A tyrosine in a surface loop marks this binding site on the BRCT domain of human microcephalin. Around it lie a strand bearing a tryptophan and a glutamate, polar loops, and a helix carrying lysines and an arginine. The binder was an antibody Fv with a heavy chain (HC) and a light chain (LC). All structures and effects on binding described here came from computation, not from experiment.

Target sequence: MAAPILKDVVAYVEVWSSNGTENYSKTFTTQLVDMGAKVSKTFNKQVTHVIFKDGYQSTWDKAQKRGVKLVSVLWVEKCRTAGAHIDESLFPA

Starting Fv: VH: QVQLVQSGAEVKKPGSSVKVSCKASGYTFFKYDISWVRQAPGQGLEYLGIIMPLKEETNYNEKFKGRVTITADKSTSTAYMELSSLRSEDTAVYYCARDQDGGGGSSYDLDVWGQGTMVTVSS VL: DVVMTQSPLSLPVTLGQPASISCRSSQSLLDEDDDNLLYWFQQRPGQSPRRLIYKGTNLDSGVPDRFSGSGSGTDFTLKISRVEAEDVGVYYCMQGIQLPYTFGQGTKLEIK

Modelled complex:
Amino acid sequence: MAAPILKDVVAYVEVWSSNGTENYSKTFTTQLVDMGAKVSKTFNKQVTHVIFKDGYQSTWDKAQKRGVKLVSVLWVEKCRTAGAHIDESLFPA
Amino acid sequence: QVQLVQSGAEVKKPGSSVKVSCKASGYTFFKYDISWVRQAPGQGLEYLGIIMPLKEETNYNEKFKGRVTITADKSTSTAYMELSSLRSEDTAVYYCARDQDGGGGSSYDLDVWGQGTMVTVSS
Amino acid sequence: DVVMTQSPLSLPVTLGQPASISCRSSQSLLDEDDDNLLYWFQQRPGQSPRRLIYKGTNLDSGVPDRFSGSGSGTDFTLKISRVEAEDVGVYYCMQGIQLPYTFGQGTKLEIK
């Protein structure tokens, strides 16, 4: 079992291919859960992190308005490979 | 510039169908929704439904459920509204408008409208 | 469905004078972020609707500042501080809190 390096993270994942035809959100959901994060099916008030690539503009705008951490998929990969909670500001969405 | 351009006017017989197109430009089409609204001559605005192209989901006003079909083609940035079993009371201008994913809460709720498509249903 | 009620339905106004249009909803339009999901549209003769105000009070880009929106919850007002000839048309409020979106009946503004 991987160390719970993201135990305080409640994530909402919206990761799509550049043309909008492929949904990659499940892959990143699995990685986040393996690192101890909770993954919410909805963008509710408990969400602390939004993992975002080519999703809805409204998700982007809501994340900015609420001030939640809006990060790229690279943040997830860097946390996984480093085995540590990486500073979100290094990998903005 | 964000722009929605609709197909041209149509004259239809009762019992037939009409399909109106709405081509989007100036923004990334699948990151927003498209809603459809109609206006009978001399009357107010009436909401038909919405398509959420990224999720490939629709929501229809129950008044029109069973007769209205809304689709989108992400490759051409075009939304379509088809109304079947046409009646004379379906004579109206049909509008598409840009929207967000089905709920409001942003600045994109019906912020940009197409020019409208007149559909006339007469025998 | 949320019922939207506008008044007046007909509004003759002298050029240069203020105008006020009321819109009431059958339920609160406040969302979980305390935004009022209430929208105002202008439809000039022969044209598509144009959004003027979003979320009750926010003026859209390119809309003259003589237009303003106010209100909260269930009771909303659109004001025009000095009516100009180009303001002739029909004004609609709409709620965006739940689908289907619903509109007020419209207020026809005319110059007397």

Residues are numbered sequentially along each chain, not by an antibody scheme. In the starting model, the HC loops gathered around that tyrosine, target Y56, and its neighbours, while acidic residues in LC CDR-L1 paired with target K65 and R66. Each variant was made from, and compared with, the current lead, initially the starting Fv.

## Variant 1: HC D101→T

HC D101→T, in CDR-H3, left predicted affinity about the same. The aspartate had rested against target Y56 and hydrogen-bonded to target S58, whereas threonine held no steady contact. The backbone of HC G105 bonded to target S58 instead, which may have offset the loss. The substitution was not kept.

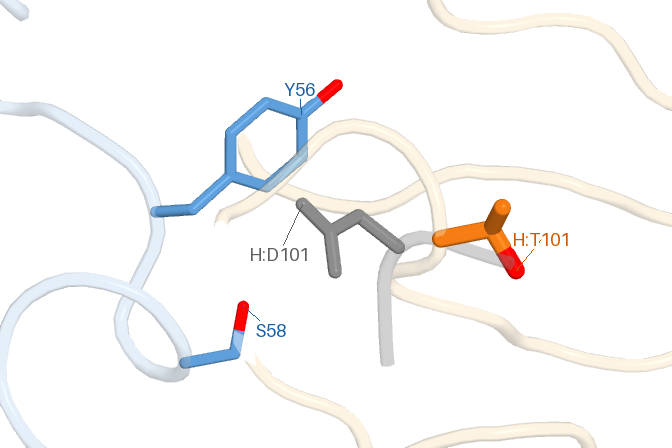
HC D101→T beside target Y56 and S58, with the old side chain gray, the new one orange and target residues blue. The close-ups each come from a single predicted structure, whose polar contacts are dashed; the text follows the consensus of the predictions, so the two can differ.

## Variant 2: HC K55→Y + HC D101→S

With HC K55→Y + HC D101→S, predicted affinity was essentially unchanged. In CDR-H2, tyrosine reached target W16 as well as Y56, the lysine's only partner. The serine, however, gave up the aspartate's contacts, and HC K31 lost its salt bridge to target D54. Gains and losses may have cancelled, and the current lead stayed.

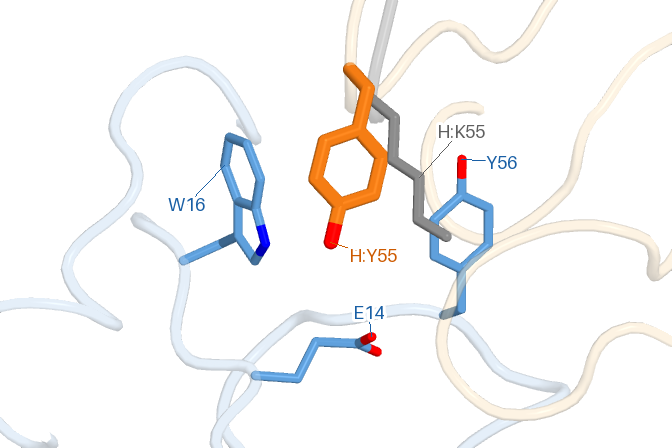
HC K55→Y with target E14, W16 and Y56.

## Variant 3: HC F30→T

HC F30→T lowered predicted affinity and was dropped. The CDR-H1 phenylalanine had lain against target loop residues N19 and G20, while threonine only grazed N19 and Y56. Next door, HC K31 lost both its packing and its salt bridge with target D54, so the cost may have come partly from disturbing a neighbour.

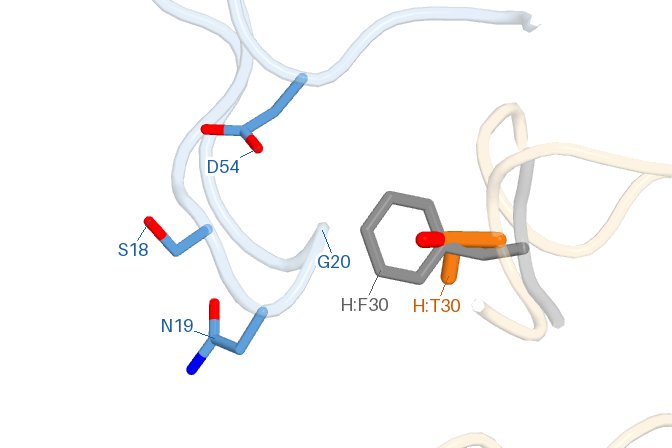
HC F30→T with target S18, N19, G20 and D54.

## Variant 4: HC D33→V + LC D35→Q

The pair HC D33→V + LC D35→Q made little difference to predicted affinity. In CDR-H1, HC D33 had only brushed target Y56, and valine found no steady partner. In CDR-L1, glutamine replaced a salt bridge to target K65 with simple packing. New contacts elsewhere, including HC M52 against target Y56, may have compensated. Neither substitution was retained.

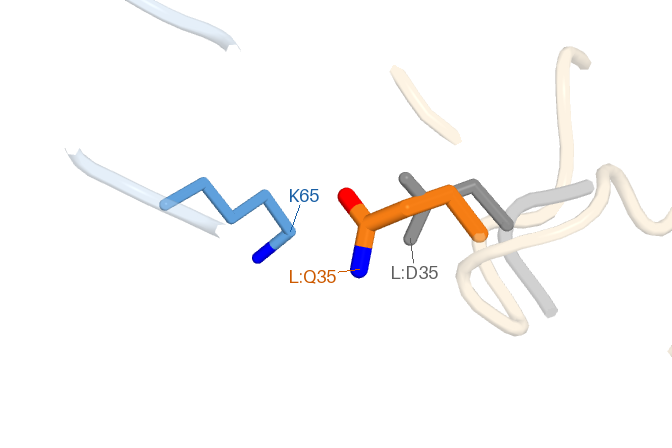
LC D35→Q beside target K65.

## Variant 5: LC D35→E

After LC D35→E, predicted affinity was lower, so the aspartate stayed. Glutamate carries the same charge on a side chain one carbon longer, and it preserved the salt bridge to target K65. HC K31 stopped packing against target D54, but other contacts formed, leaving no clear explanation for the drop.

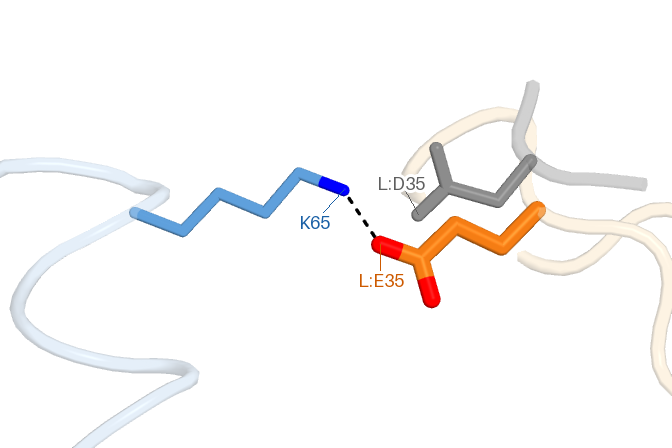
LC D35→E beside target K65.

## Variant 6: LC E32→R

LC E32→R probably lowered predicted affinity and was set aside. The CDR-L1 glutamate had touched target K45 and formed a salt bridge with target R66. Arginine lay against both and hydrogen-bonded to the backbone of target N44, but it brought a positive charge close to R66. Trading attraction for repulsion plausibly outweighed the new bond.

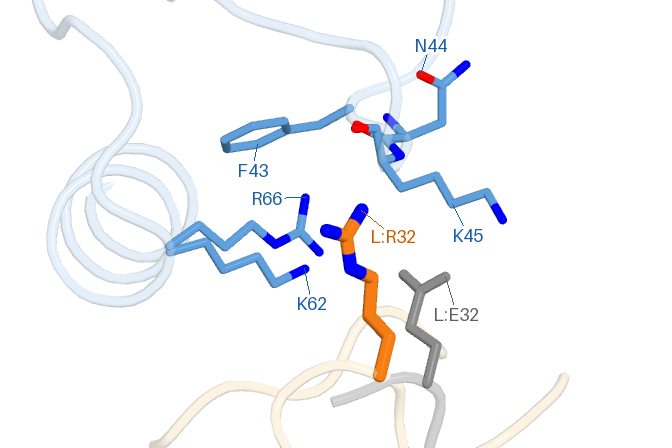
LC E32→R with target N44, K45 and R66 among the surrounding residues.

## Variant 7: HC K55→Y

HC K55→Y on its own gave higher predicted affinity and became the current lead. Lysine had touched only target Y56; tyrosine packed against both W16 and Y56 and hydrogen-bonded to target E14. A ring tipped with a hydroxyl seems well suited to an aromatic patch bordered by a carboxylate. The bond to E14 had been absent in variant 2, where HC D101→S accompanied this substitution.

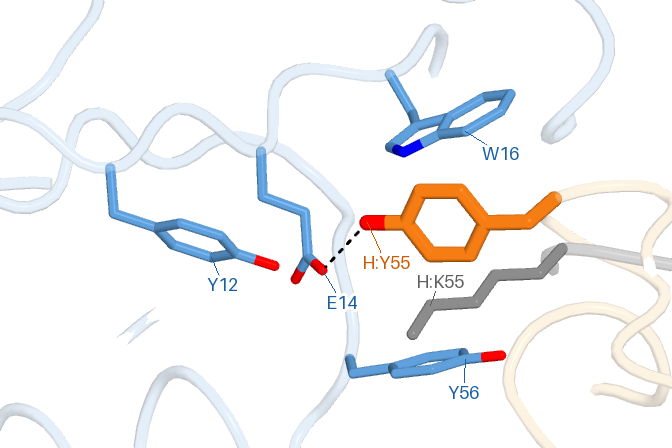
HC K55→Y with target Y12, E14, W16 and Y56.

## Variant 8: HC Y55→E

With HC Y55→E, predicted affinity fell below that of the current lead. Glutamate still touched target Y56 but lost the contact with W16 and the hydrogen bond to E14. It offers less flat surface than tyrosine, and its charge is presumably unwelcome near another glutamate. The tyrosine was kept.

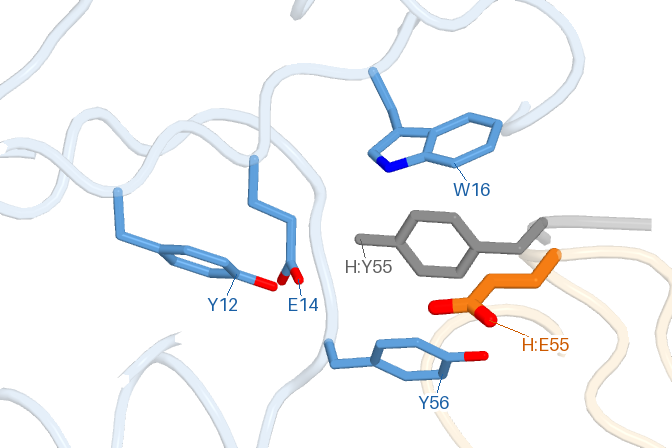
HC Y55→E with target Y12, E14, W16 and Y56.

## Variant 9: HC Q100→G + HC D101→S

Together, HC Q100→G + HC D101→S raised predicted affinity, and both were carried forward. Glycine surrendered the glutamine's hydrogen bonds to target S58, while serine bonded to S58 and maintained contact with target Y56. HC K31 gained a backbone-to-backbone hydrogen bond with target Q57, and HC D33 settled against target Y56. Smaller CDR-H3 side chains may have let CDR-H1 fit more closely, though neither substitution can be credited alone.

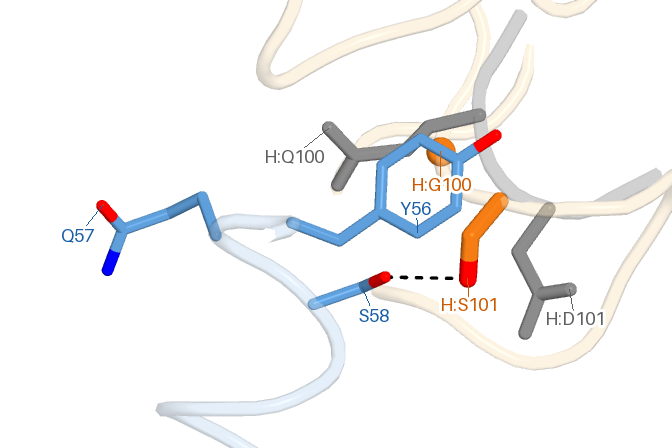
HC Q100→G + HC D101→S with target Y56, Q57 and S58.

## Variant 10: HC L54→E + HC Y55→M

HC L54→E + HC Y55→M gave far lower predicted affinity and was discarded. The leucine had nestled among target W16, G20, G55 and Y56, with the tyrosine alongside. The variant could not be placed reliably on the target, so its contacts are unknown. A charge on this largely nonpolar surface and the loss of a ring could both have contributed.

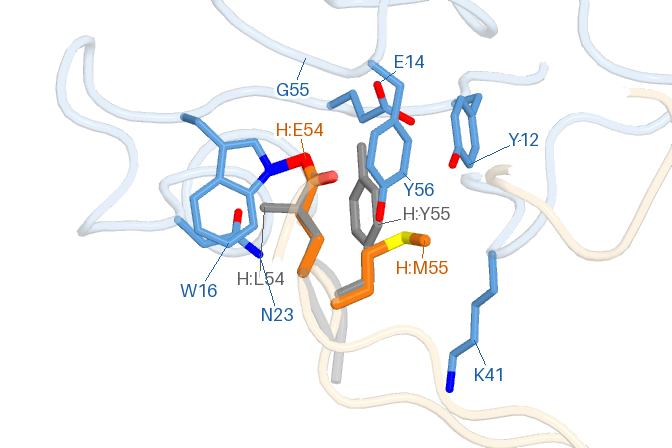
HC L54→E + HC Y55→M, with the old binder laid onto the new pose, near target E14, W16, G55 and Y56.

## Variant 11: HC Y55→E

HC Y55→E, now tried alongside the altered CDR-H3, made predicted affinity far lower. Glutamate again kept only target Y56, abandoning E14 and W16, and HC D33 lost its hydrogen bond and packing with Y56. The current lead stood. The penalty exceeded that in variant 8, suggesting that a substitution's cost depends on the surrounding sequence.

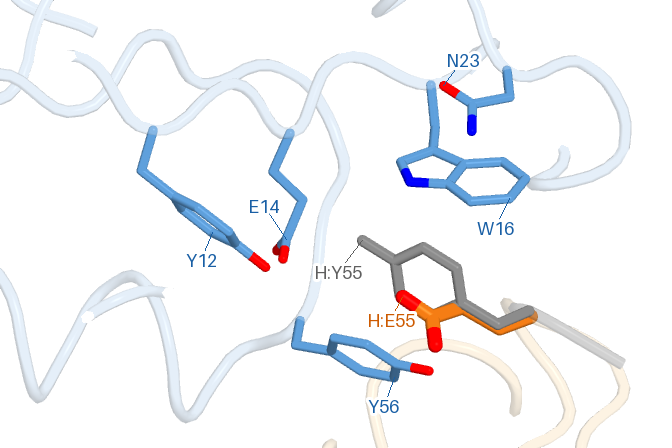
HC Y55→E with target Y12, E14, W16, N23 and Y56.

## Variant 12: LC D35→Y

LC D35→Y resulted in lower predicted affinity and was not adopted. The salt bridge to target K65 gave way to a glancing touch. Glutamine had been tolerated here in the paired variant 4 while still packing against that lysine, so the bulky ring may have suffered from supplying neither charge pairing nor close contact.

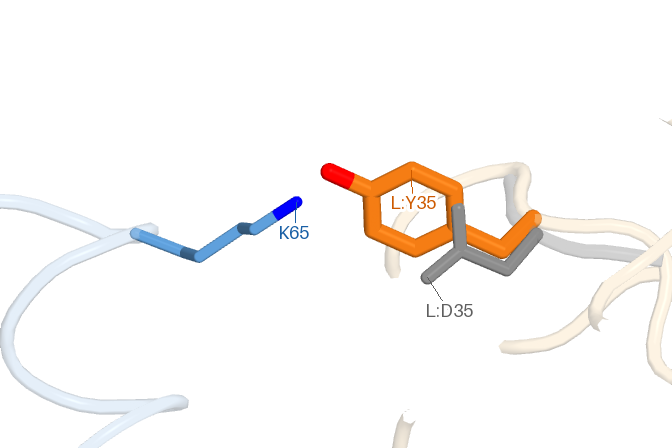
LC D35→Y beside target K65.

## Variant 13: HC Y55→D

For HC Y55→D, predicted affinity was lower, and tyrosine remained. Aspartate touched target W16 and Y56 and even added hydrogen bonds to Y56. However, it made no contact with target E14, and HC D33 again let go of target Y56. The extra polar bonds apparently could not replace the tyrosine's ring and reach.

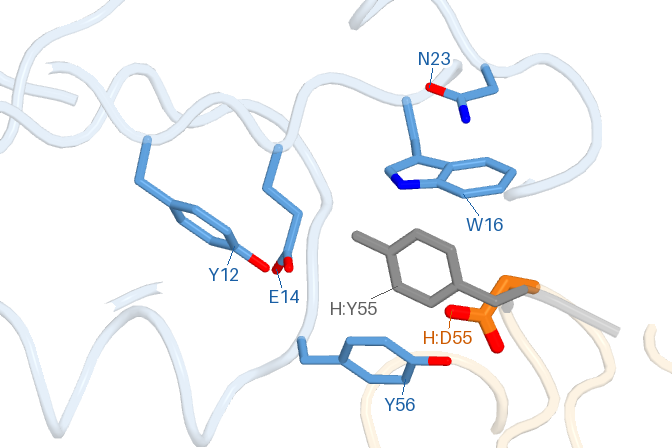
HC Y55→D with target Y12, E14, W16, N23 and Y56.

## Variant 14: HC F30→R

HC F30→R probably left predicted affinity lower and was not kept. Phenylalanine had covered target S18, N19, G20 and D54. Arginine formed a salt bridge with D54 and bonded to the S18 backbone, but no longer covered N19 or G20. Exposed polar contacts compete with water, which may have limited their value.

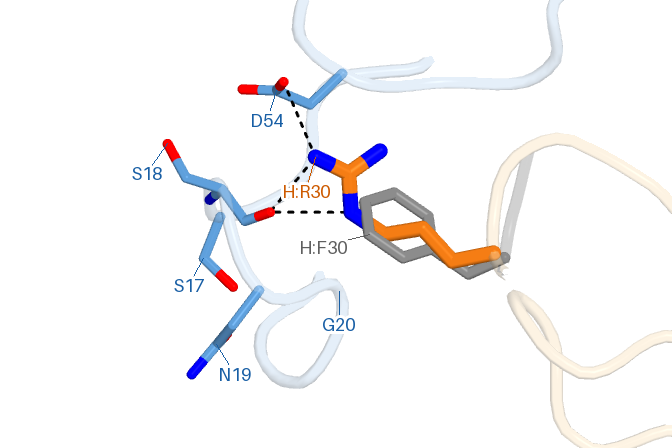
HC F30→R with target S17, S18, N19, G20 and D54.

## Variant 15: HC K31→T

HC K31→T, in CDR-H1, lowered predicted affinity, so lysine stayed. The backbone hydrogen bond with target Q57 survived, but packing shifted from target D54 to G55, and HC F30, L54 and Y108 each lost a contact. A long, positive side chain may suit the acidic target D54 better than a short, branched one.

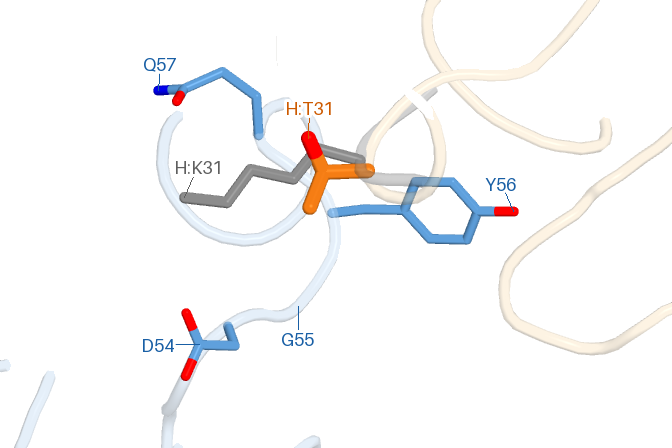
HC K31→T with target D54, G55, Y56 and Q57.

## Variant 16: HC P53→I

With HC P53→I, predicted affinity was slightly higher, and this variant became the current lead. The CDR-H2 proline had made no steady contact, and isoleucine scarcely reached target Y56. The contacts do not explain the small gain, although removing proline's backbone constraint might have eased the loop carrying HC L54 and Y55.

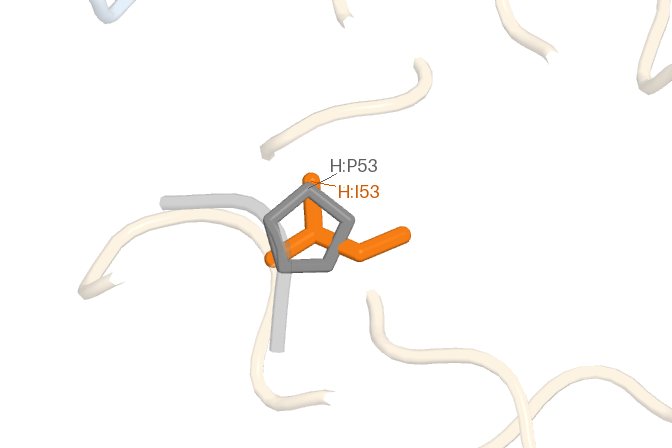
HC P53→I, with no target residue close enough to be drawn.

## Variant 17: HC F30→Y + LC K55→N

HC F30→Y + LC K55→N held predicted affinity roughly level. Tyrosine preserved the packing against target N19 and G20 and added contact with S18, including a hydrogen bond to its backbone. In CDR-L2, asparagine removed a positive charge near target K65 but found no partner. Both changes looked chemically reasonable, yet together they brought no clear benefit and were left behind.

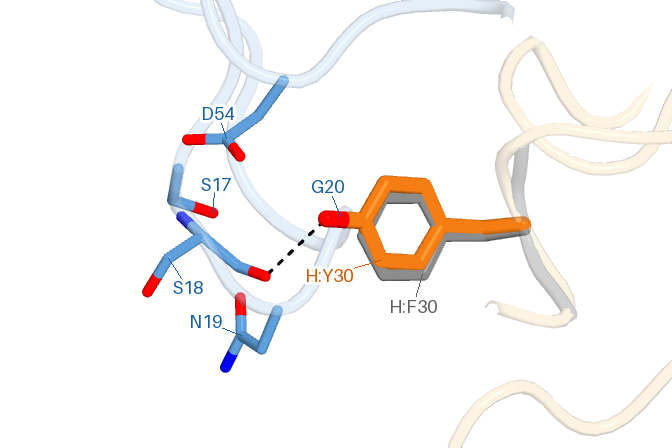
HC F30→Y with target S17, S18, N19, G20 and D54.

## Variant 18: HC Y55→P

HC Y55→P produced lower predicted affinity and was rejected. Proline retained contact with target Y56 but reached neither E14 nor W16. The salt bridges from LC E32 to target R66 and from LC D35 to target K65 also disappeared, suggesting that the change shifted how the whole Fv sat.

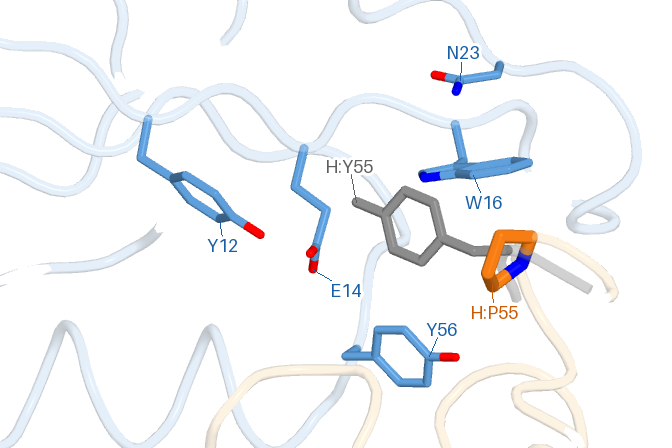
HC Y55→P with target Y12, E14, W16, N23 and Y56.

## Variant 19: HC F30→N

After HC F30→N, predicted affinity hardly moved, and the current lead was retained. Packing against target N19 and G20 gave way to faint contacts with those residues and with S18, D54 and Y56. A ring therefore seemed dispensable in this setting, and lost packing alone is unlikely to explain the threonine and arginine results.

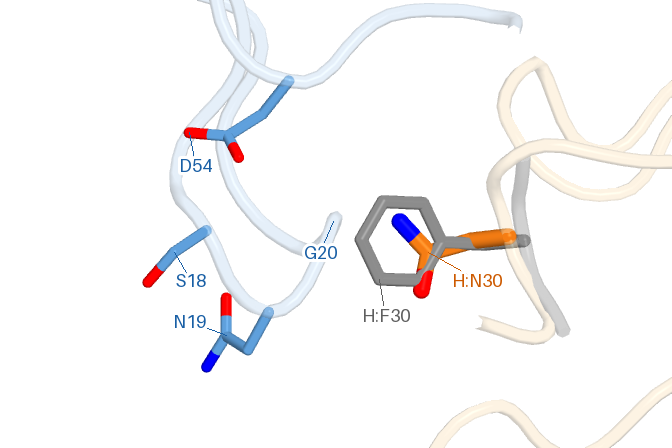
HC F30→N with target S18, N19, G20 and D54.

## What the predictions favor

The best design was variant 16, carrying HC P53→I + HC K55→Y + HC Q100→G + HC D101→S. Its predicted affinity was far higher than that of the starting Fv, and its interface was modelled with confidence.

Final Fv: VH: QVQLVQSGAEVKKPGSSVKVSCKASGYTFFKYDISWVRQAPGQGLEYLGIIMILYEETNYNEKFKGRVTITADKSTSTAYMELSSLRSEDTAVYYCARDGSGGGGSSYDLDVWGQGTMVTVSS VL: DVVMTQSPLSLPVTLGQPASISCRSSQSLLDEDDDNLLYWFQQRPGQSPRRLIYKGTNLDSGVPDRFSGSGSGTDFTLKISRVEAEDVGVYYCMQGIQLPYTFGQGTKLEIK

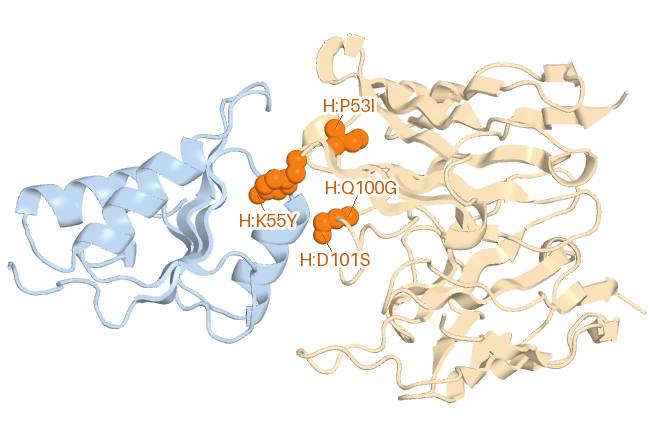
The whole final complex, with the target pale blue, the binder pale orange and side chains that differ from the start as orange spheres.

Above all, the predictions favor covering target W16 and Y56 with CDR-H2. Tyrosine at HC 55 did so while bonding to target E14, and it outranked lysine, glutamate, aspartate and proline. Nonpolar HC L54 shared that surface, though it was never changed alone, and isoleucine at HC 53 helped slightly.

Around this core, they favor the small glycine and serine pair at HC 100 and 101 beside target S58, and lysine at HC 31 beside target D54. HC 30 was more permissive, accepting phenylalanine, asparagine or, in a paired substitution, tyrosine. Facing target K65 and R66, the predictions support keeping CDR-L1 acidic, with glutamate at LC 32 and aspartate at LC 35.

They disfavor threonine at HC 30 or 31, glutamate or tyrosine at LC 35, and probably arginine at HC 30 or LC 32. The change most clearly to avoid is giving up HC Y55 while placing an acidic side chain against the target's aromatic patch.